Researcher: How does an antibody grip a small hydrophobic loop surrounded by charges of both signs? That is the problem at this site on ferrous iron transport protein A from Bacillota.

The target: MTLNELSPGERGLIIRVGGQGPLRLRLLDMGLISKTAFTMVKRAPLGDPIVLTLRGYTLTIREEDAMQIEVIKQ

The starting Fv: VH: QVQLVQSGAEVKKPGASVKVSCKASGYTSTDRAIHWVRQAPGQGLEWMGTIYLDSGYTNYAQKFQGRVSMTRDTSTSTVYMELSSLRYEDTAVYYCARVDVIIKYTGSKTIITIGMYWGQGTLVTVSS VL: QSVLTQPASVSGSPGQSITISCTGTSSDFGKLDNVSWYQQHPGKAPKLMIYEVSKRPSGVSSRFSGSKSGNTASLTISGLQAEDEADYYCFSNAGRKLRVFGGGTKLTVL

Computed backbone of the complex, before any changes:
């Protein structure tokens, strides 16, 4: 499943980060890499962006990017 | 302070197309989503779709798929919404809206602030 | 299609509390985990009042609160004031393409 499909409060483990070029680099620079556990916190008003927590800090990810991240729900 | 300024009102005939602009000014980032929402006279709000200024990525509501096209000009911080094959029921005020999520770390606390900014709206009238 | 149902109108007197409901009518909106509320005065753009079911953005009075139970979200306005007279819309999403406003509720302050 992709990160974009998780609901508020659900936990996941990143399996694979897709995308190419600047998109992929943006995801990797944010620490969205394989074997990283995270919690989906919420969606912003009107549904985009998505707020996550991982490794003790909080970040936002756009829906475009979340569709490129394969996860296992935990 | 972010400000969204839209193009002026338009009158169109059925079957024509309309292109509404939304220019972001003030402190603006290109990495934020811009949403388009419309409201027919005396009716409720209707989400049309979302565009990212920097990538040009779009997500359209199914109802408008095939009739709506959202584009952008990063050099002017402007997004456009074009609606084709206009009908009388497309008469509405069209709004652009931007959502900012600001994350601050203060000692051991995380503070999440939501900013939401709307354009002034653009009346599009479809009449013969 | 999934629909978010709101009452067409509600009314209250100054100082009272009122509640506006937003009910999901299908399994797609059965939990309403991502709900926001918008206030709109005539001729104006909407204003975000509540996000993530119950959180207030900066600058919104604590008289506005949100909650949910099952497939119903609620906006509560306490200490009702004349300037609260407006239209109120809930919003939620199910998946990427299904992003829906409720039909809206006209609040009248008598």
């Amino acid at each position: 499943m992709t990160l974009n499909e998780l609901s508020p409060g659900e936990r996941g483990l990143i399996i694979r980060v897709g995308g190419q070029g600047p998109l992929r680099l943006r995801l990797l620079d944010m620490g969205l890499i394989s074997k990283t556990a995270f919690t989906m916190v919420k969606r912003a008003p009107l549904g985009d962006p998505i707020v996550l927590t991982l490794r003790g800090y909080t970040l936002t990810i756009r829906e475009e990017d979340a569709m490129q991240i394969e996860v296992i729900k935990q | 302070q972010v400000q969204l300024v839209q193009s002026g009102a338009e009158v169109k005939k059925p079957g024509a197309s309309v292109k509404v602009s939304c220019k972001a000014s003030g402190y603006t980032s290109t990495d934020r989503a811009i949403h388009w929402v419309r409201q027919a006279p005396g009716q409720g709000l209707e989400w049309m779709g979302t565009i990212y200024l920097d990538s040009g990525y779009t997500n359209y509501a199914q109802k408008f798929q095939g009739r709506v096209s959202m584009t952008r000009d990063t050099s002017t911080s402007t997004v456009y919404m074009e609606l084709s094959s206009l009908r009388y029921e497309d008469t509405a005020v069209y709004y652009c809206a931007r959502v900012d999520v600001i994350i601050k770390y203060t000692g051991s606390k995380t503070i999440i602030t939501i900013g939401m900014y709307w354009g002034q709206g653009t009346l599009v009238t479809v009449s013969s | 299609q999934s629909v978010l149902t709101q009452p067409a109108s509600v009314s209250g007197s100054p100082g009272q509390s009122i509640t506006i409901s937003c009910t999901g009518t299908s399994s797609d909106f059965g939990k309403l985990d991502n709900v926001s509320w918008y206030q709109q005065h005539p001729g104006k753009a909407p204003k975000l009042m509540i996000y993530e079911v119950s959180k207030r953005p900066s600058g919104v009075s604590s008289r506005f609160s949100g909650s949910k139970s099952g497939n119903t979200a609620s906006l509560t306005i306490s200490g009702l004031q004349a300037e609260d007279e407006a239209d109120y819309y809930c919003f939620s999403n199910a998946g990427r393409k299904l992003r829906v406003f409720g039909g809206g509720t006209k609040l009248t302050v008598l």

Modeller: It must bury the loop's P45 and L46 while accommodating K42, R43, R62, D48, E63 and E64. Binder residues carry VH or VL, unlabelled ones are the target's, and numbering is sequential along each chain. All structures and shifts in binding here are predicted, not measured.

Researcher: Take VH Y52→F/I112→F/I114→A. The tyrosine hydrogen-bonds to D48 and touches R62; the isoleucines meet K42 and P45.

Modeller: This candidate ranks far lower than the start. The pose shifts and both former isoleucine positions lose contact, which may explain the cost.

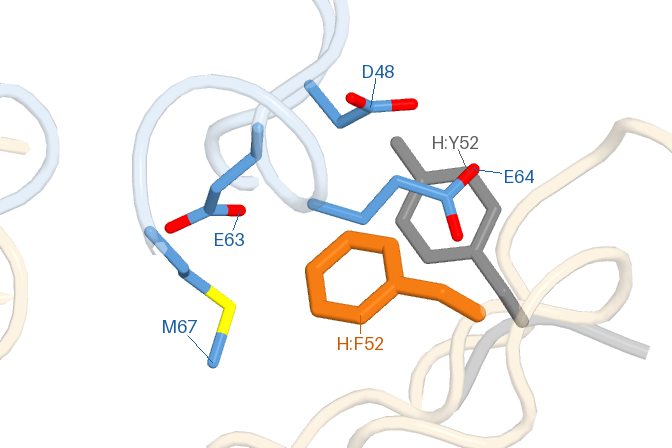
VH Y52→F near D48, E63 and E64, with the old side chain gray, the new orange and target residues blue. The close-ups each come from a single predicted structure, whose polar contacts are dashed; the description keeps to bonds found in a majority of the models.

Researcher: And VH D54→N/V99→A/I112→W? The aspartate pairs with R62, the valine touches P45, the isoleucine K42.

Modeller: It ranks far worse. No reliable pose emerges, so contacts cannot say why.

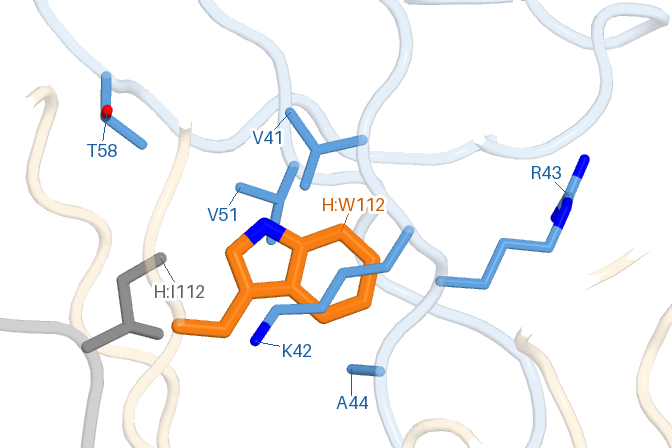
VH I112→W laid onto the earlier pose, near K42, V51 and T58.

Researcher: What about VH Y57→V, beside E64, with VL N93→W/R99→Y? The asparagine grazes R43; the arginine bonds to E63 and the L46 backbone.

Modeller: The set is computed to be unfavorable. Valine still meets E64, tryptophan only grazes E5, and tyrosine hydrogen-bonds to R43 and E63, perhaps a poor exchange for a salt bridge.

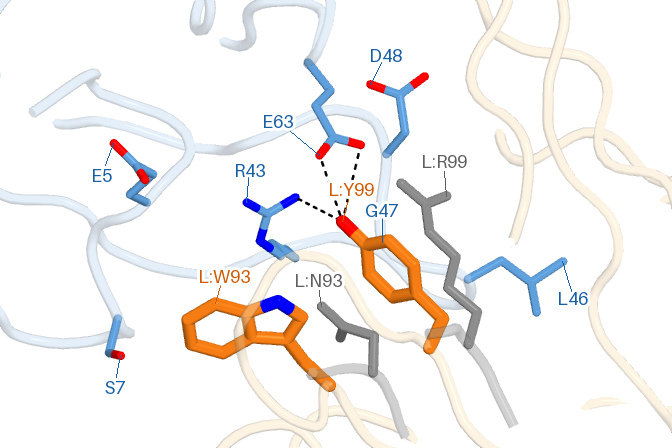
VL N93→W/R99→Y near E5, R43 and E63.

Researcher: Consider VH D31→S with VL N93→A/R96→S. The first two skim R62 and R43; the arginine lies against E63 and M67.

Modeller: That ranks lower. Neither serine holds a steady contact, so lost reach is a possible cause.

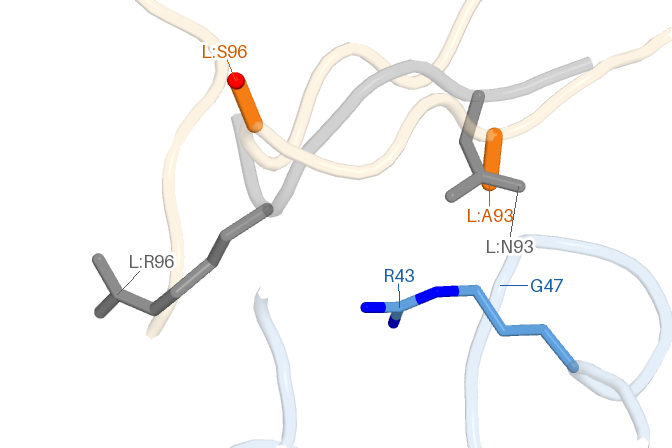
VL N93→A/R96→S with R43 and G47.

Researcher: And VH D31→E/I103→V/T110→I? The aspartate skims R62, the isoleucine covers T58 and L59, and the threonine meets T58.

Modeller: It ranks worse. Glutamate still only skims R62, and the other two keep T58, but the shorter valine loses L59, plausibly loosening the fit along that strand.

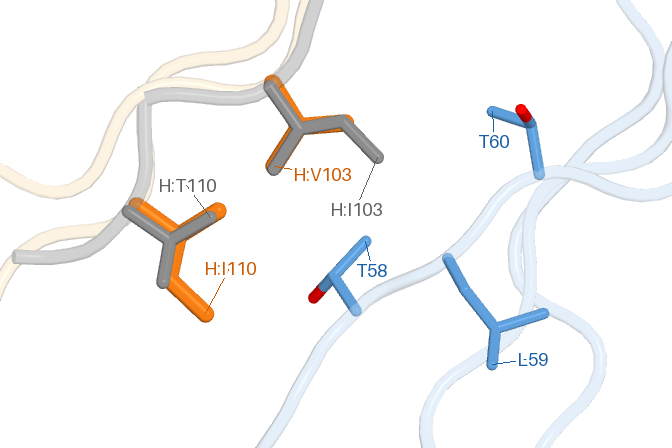
VH I103→V/T110→I beside T58, L59 and T60.

Researcher: What of VH D54→N with VL E52→D/K55→Y? The acids pair with R62 and K42 respectively, and the lysine sits near K42's like charge.

Modeller: The ranking is about level. Both salt bridges go, while tyrosine rests against K42. Relieved repulsion may offset the losses.

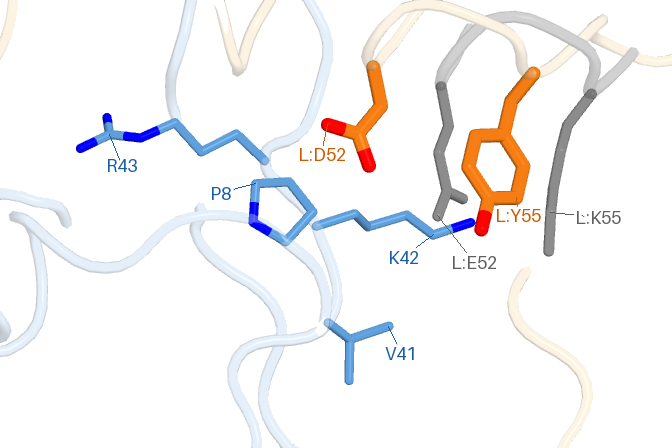
VL E52→D/K55→Y around K42.

Researcher: Suppose VH D54→N/Y57→W, altering the R62 salt bridge and the E64 contact.

Modeller: This pair ranks lower. Tryptophan spreads over E63, E64 and M67, and VH D31 takes over pairing with R62. The contacts don't clearly explain the drop.

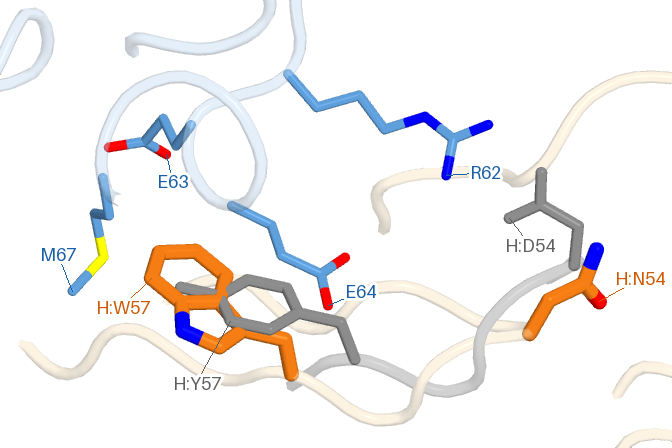
VH D54→N/Y57→W near R62, E63, E64 and M67.

Researcher: And VH Y52→F/S55→D? Their hydroxyls hydrogen-bond to D48 and E64.

Modeller: It ranks higher and becomes the current lead. Phenylalanine stays against D48 and R62, and aspartate forms a salt bridge with R62. Another acid beside that arginine probably helps, although neither change is isolated.

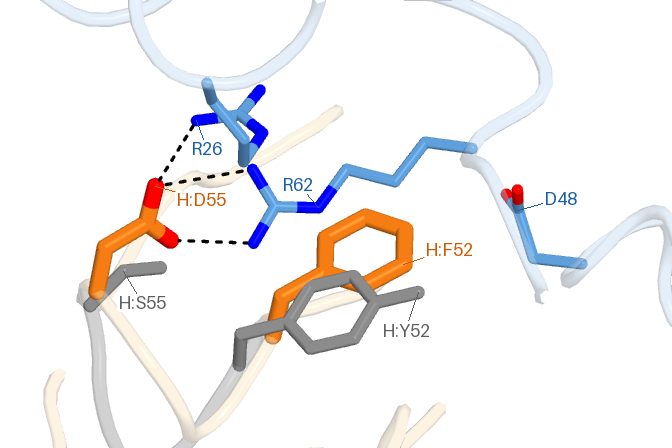
VH Y52→F/S55→D with R26, D48 and R62.

Researcher: From that lead, what about VH Y105→G/I112→P with VL S36→N? The tyrosine now grazes T58, the isoleucine meets K42 and T58, and the serine skims P45 and L46.

Modeller: These changes are computed to be unfavorable. Asparagine bonds to the L46 backbone, but glycine loses contact and proline touches only V51. Both could also disturb the shape of CDR-H3.

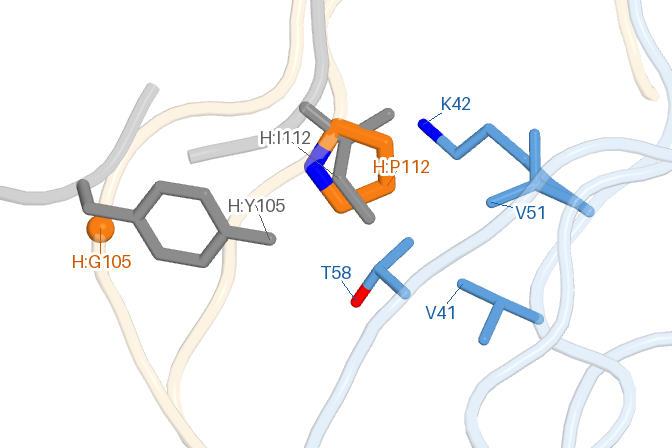
VH Y105→G/I112→P near K42, V51 and T58.

Researcher: Take VH V101→A with VL D33→N. The valine sits against P49, V51 and T60; the aspartate hydrogen-bonds to S7.

Modeller: It ranks worse. Both replacements make only glancing contact, suggesting that alanine underfills the space and asparagine fails to replace the hydrogen bond.

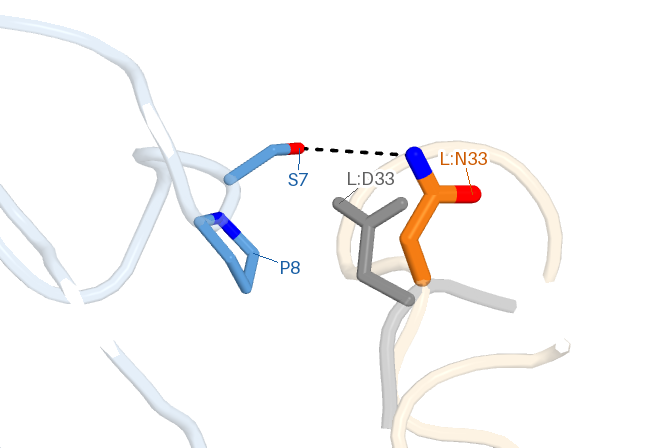
VL D33→N beside S7 and P8.

Researcher: And VL S36→W/F91→L? The serine skims P45 and L46, and the phenylalanine lies against L46.

Modeller: The candidate ranks lower. Leucine keeps L46 and tryptophan reaches R43, A44, P45 and G47, but VH I112 loses K42 and VL N34 loses its packing with R43. The bulk may displace neighbours.

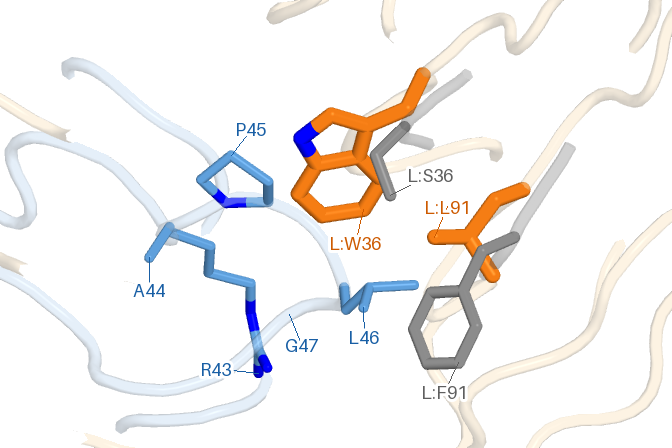
VL S36→W/F91→L around P45 and L46.

Researcher: What of VL K31→V/D33→Q? They hydrogen-bond to the E5 backbone and S7, respectively.

Modeller: The ranking hardly moves, and the lead stays. Valine loses contact, but glutamine picks up the E5 backbone, which may compensate.

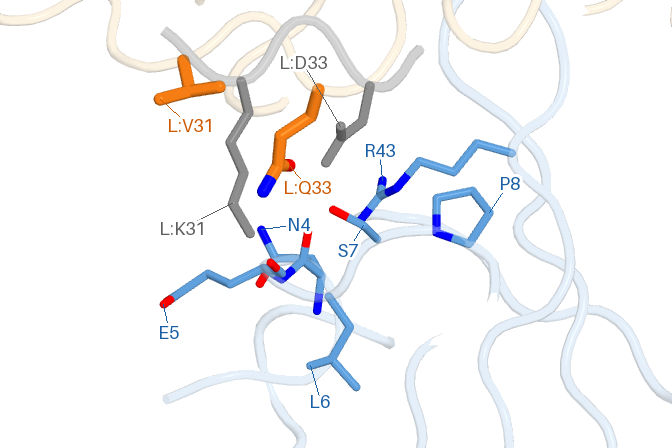
VL K31→V/D33→Q near E5 and S7.

Researcher: Consider VH I114→V with VL K31→H/K97→R, which touch P45, the E5 backbone and M67.

Modeller: It roughly ties with the current lead. Valine retains P45, histidine lets go and arginine only brushes M67. Those lysine contacts may matter little, or new contacts elsewhere may balance them.

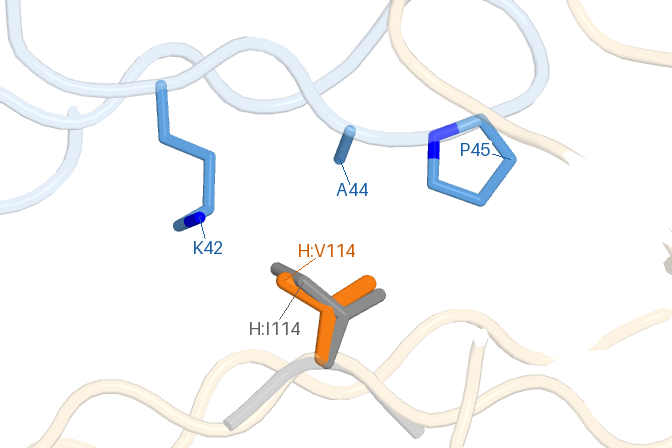
VH I114→V beside K42, A44 and P45.

Researcher: And VH D55→W with VL K97→Y? The aspartate pairs with R62; the lysine touches M67.

Modeller: This is computed to be strongly unfavorable. Tryptophan turns to L23 and E64, and tyrosine finds no steady partner. Trading a salt bridge for bulk is a likely contributor.

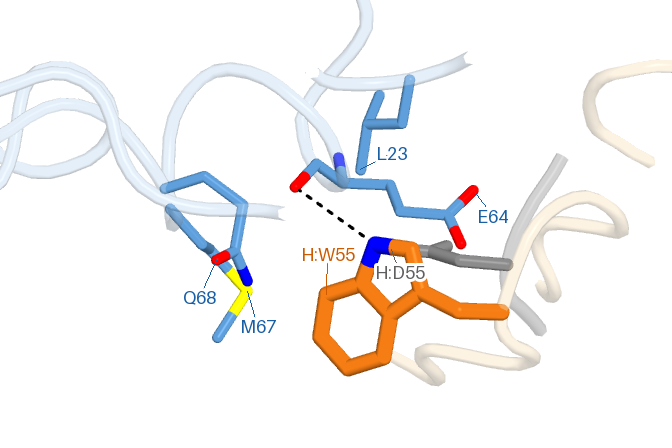
VH D55→W near L23, E64 and M67.

Researcher: What about VH V99→K/V101→L/I114→V? The outer two meet P45, the middle one P49, V51 and T60.

Modeller: It ranks worse. The antibody adopts a different pose, around L13, I15 and I72. Presumably added charge and bulk fit poorly against the original nonpolar patch.

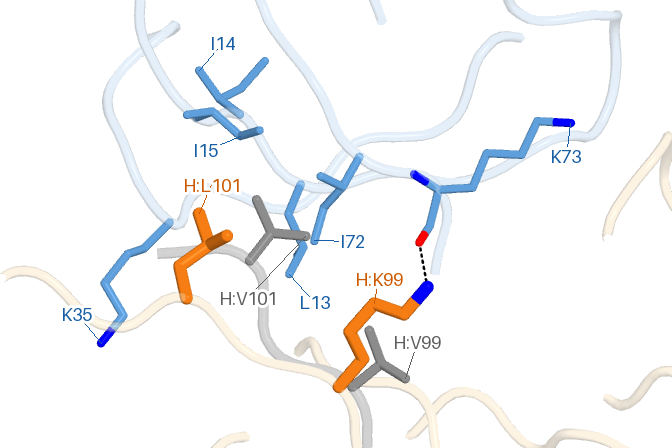
VH V99→K/V101→L in the new pose, near L13, I15, I72 and K73.

Researcher: Take VH A33→T/Y57→G/G115→D. Only the tyrosine has steady contacts, with R62 and E64.

Modeller: This candidate ranks better and becomes the current lead. Threonine brushes D48 and P49, glycine grazes R62, and aspartate has no steady partner. Elsewhere, VL K31 pairs with E10 while approaching K73's like charge. The local contacts don't explain the gain; the antibody may settle differently.

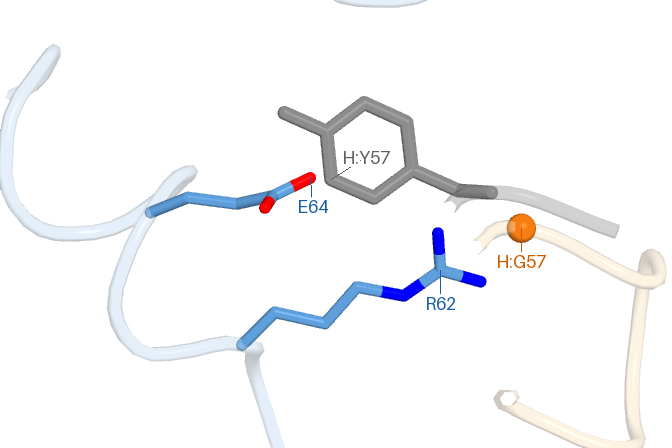
VH Y57→G beside R62 and E64.

Researcher: On that lead, what of VH T58→L with VL K31→R? The threonine skims E64, and the lysine pairs with E10.

Modeller: The ranking is essentially unchanged. Leucine still skims E64, and arginine keeps E10 while adding a hydrogen bond to S7. Either positive side chain seems to serve.

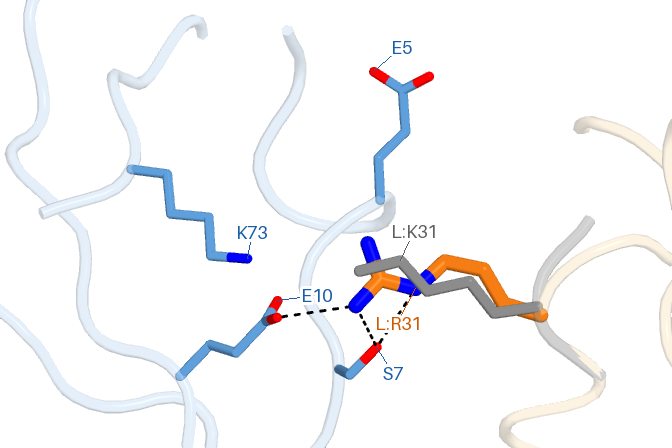
VL K31→R near S7, E10 and K73.

Researcher: And VL D33→K/R96→S/R99→K? The aspartate bonds to S7 and R43, the first arginine meets N4 and E63, and the second touches G47 and pairs with D48.

Modeller: It comes out about even. VL K33 moves to E5, VL S96 touches E63 and E64, and VL K99 pairs with D48 and E63, perhaps offsetting lost salt bridges to R43 and E10.

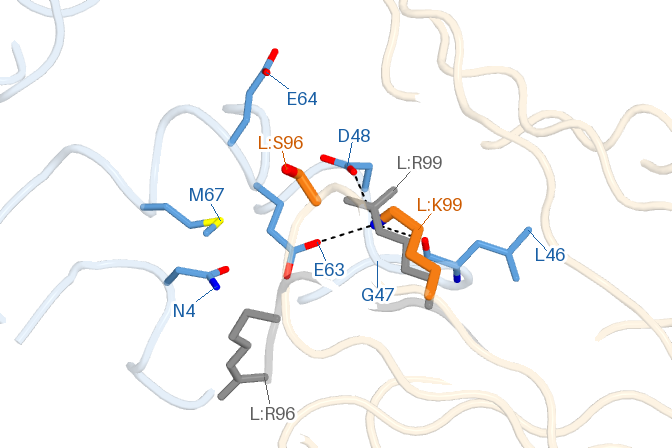
VL R96→S/R99→K near D48, E63 and E64.

Researcher: Which design is best overall?

Modeller: The one carrying VH A33→T/Y52→F/S55→D/Y57→G/G115→D. It ranks far higher than the start, with a confidently predicted interface.

Its sequence: VH: QVQLVQSGAEVKKPGASVKVSCKASGYTSTDRTIHWVRQAPGQGLEWMGTIFLDDGGTNYAQKFQGRVSMTRDTSTSTVYMELSSLRYEDTAVYYCARVDVIIKYTGSKTIITIDMYWGQGTLVTVSS VL: QSVLTQPASVSGSPGQSITISCTGTSSDFGKLDNVSWYQQHPGKAPKLMIYEVSKRPSGVSSRFSGSKSGNTASLTISGLQAEDEADYYCFSNAGRKLRVFGGGTKLTVL

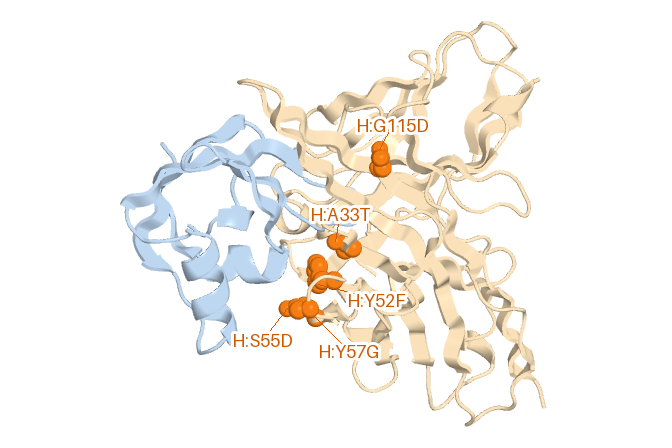
The whole final complex, target pale blue and binder pale orange, with side chains that differ from the start as orange spheres.

Researcher: So what does this target want from a binder?

Modeller: The predictions favor a largely nonpolar pocket for P45 and L46, lined by VH H35, VH V99, VH I114, VH M116, VL L48, VL Y51 and VL F91. Beside it, they favor branched aliphatic side chains: VH V101 against P49 and T60, and VH I103 and VH I112 against T58.

Around the rim they favor complementary charge: VH D54 and VH D55 facing R62, the latter also reaching R26, and a positive side chain at VL position 99 facing D48 or E63. VH F52 covers D48 and R62 without a hydroxyl, VH position 57 needs no ring, and VL position 31 appears tolerant.

They disfavor candidates that crowd or charge the pocket, strip CDR-H3 of its packing, or put tryptophan at VH positions 55 or 57. Because the changes come in groups, each single-position preference remains an inference.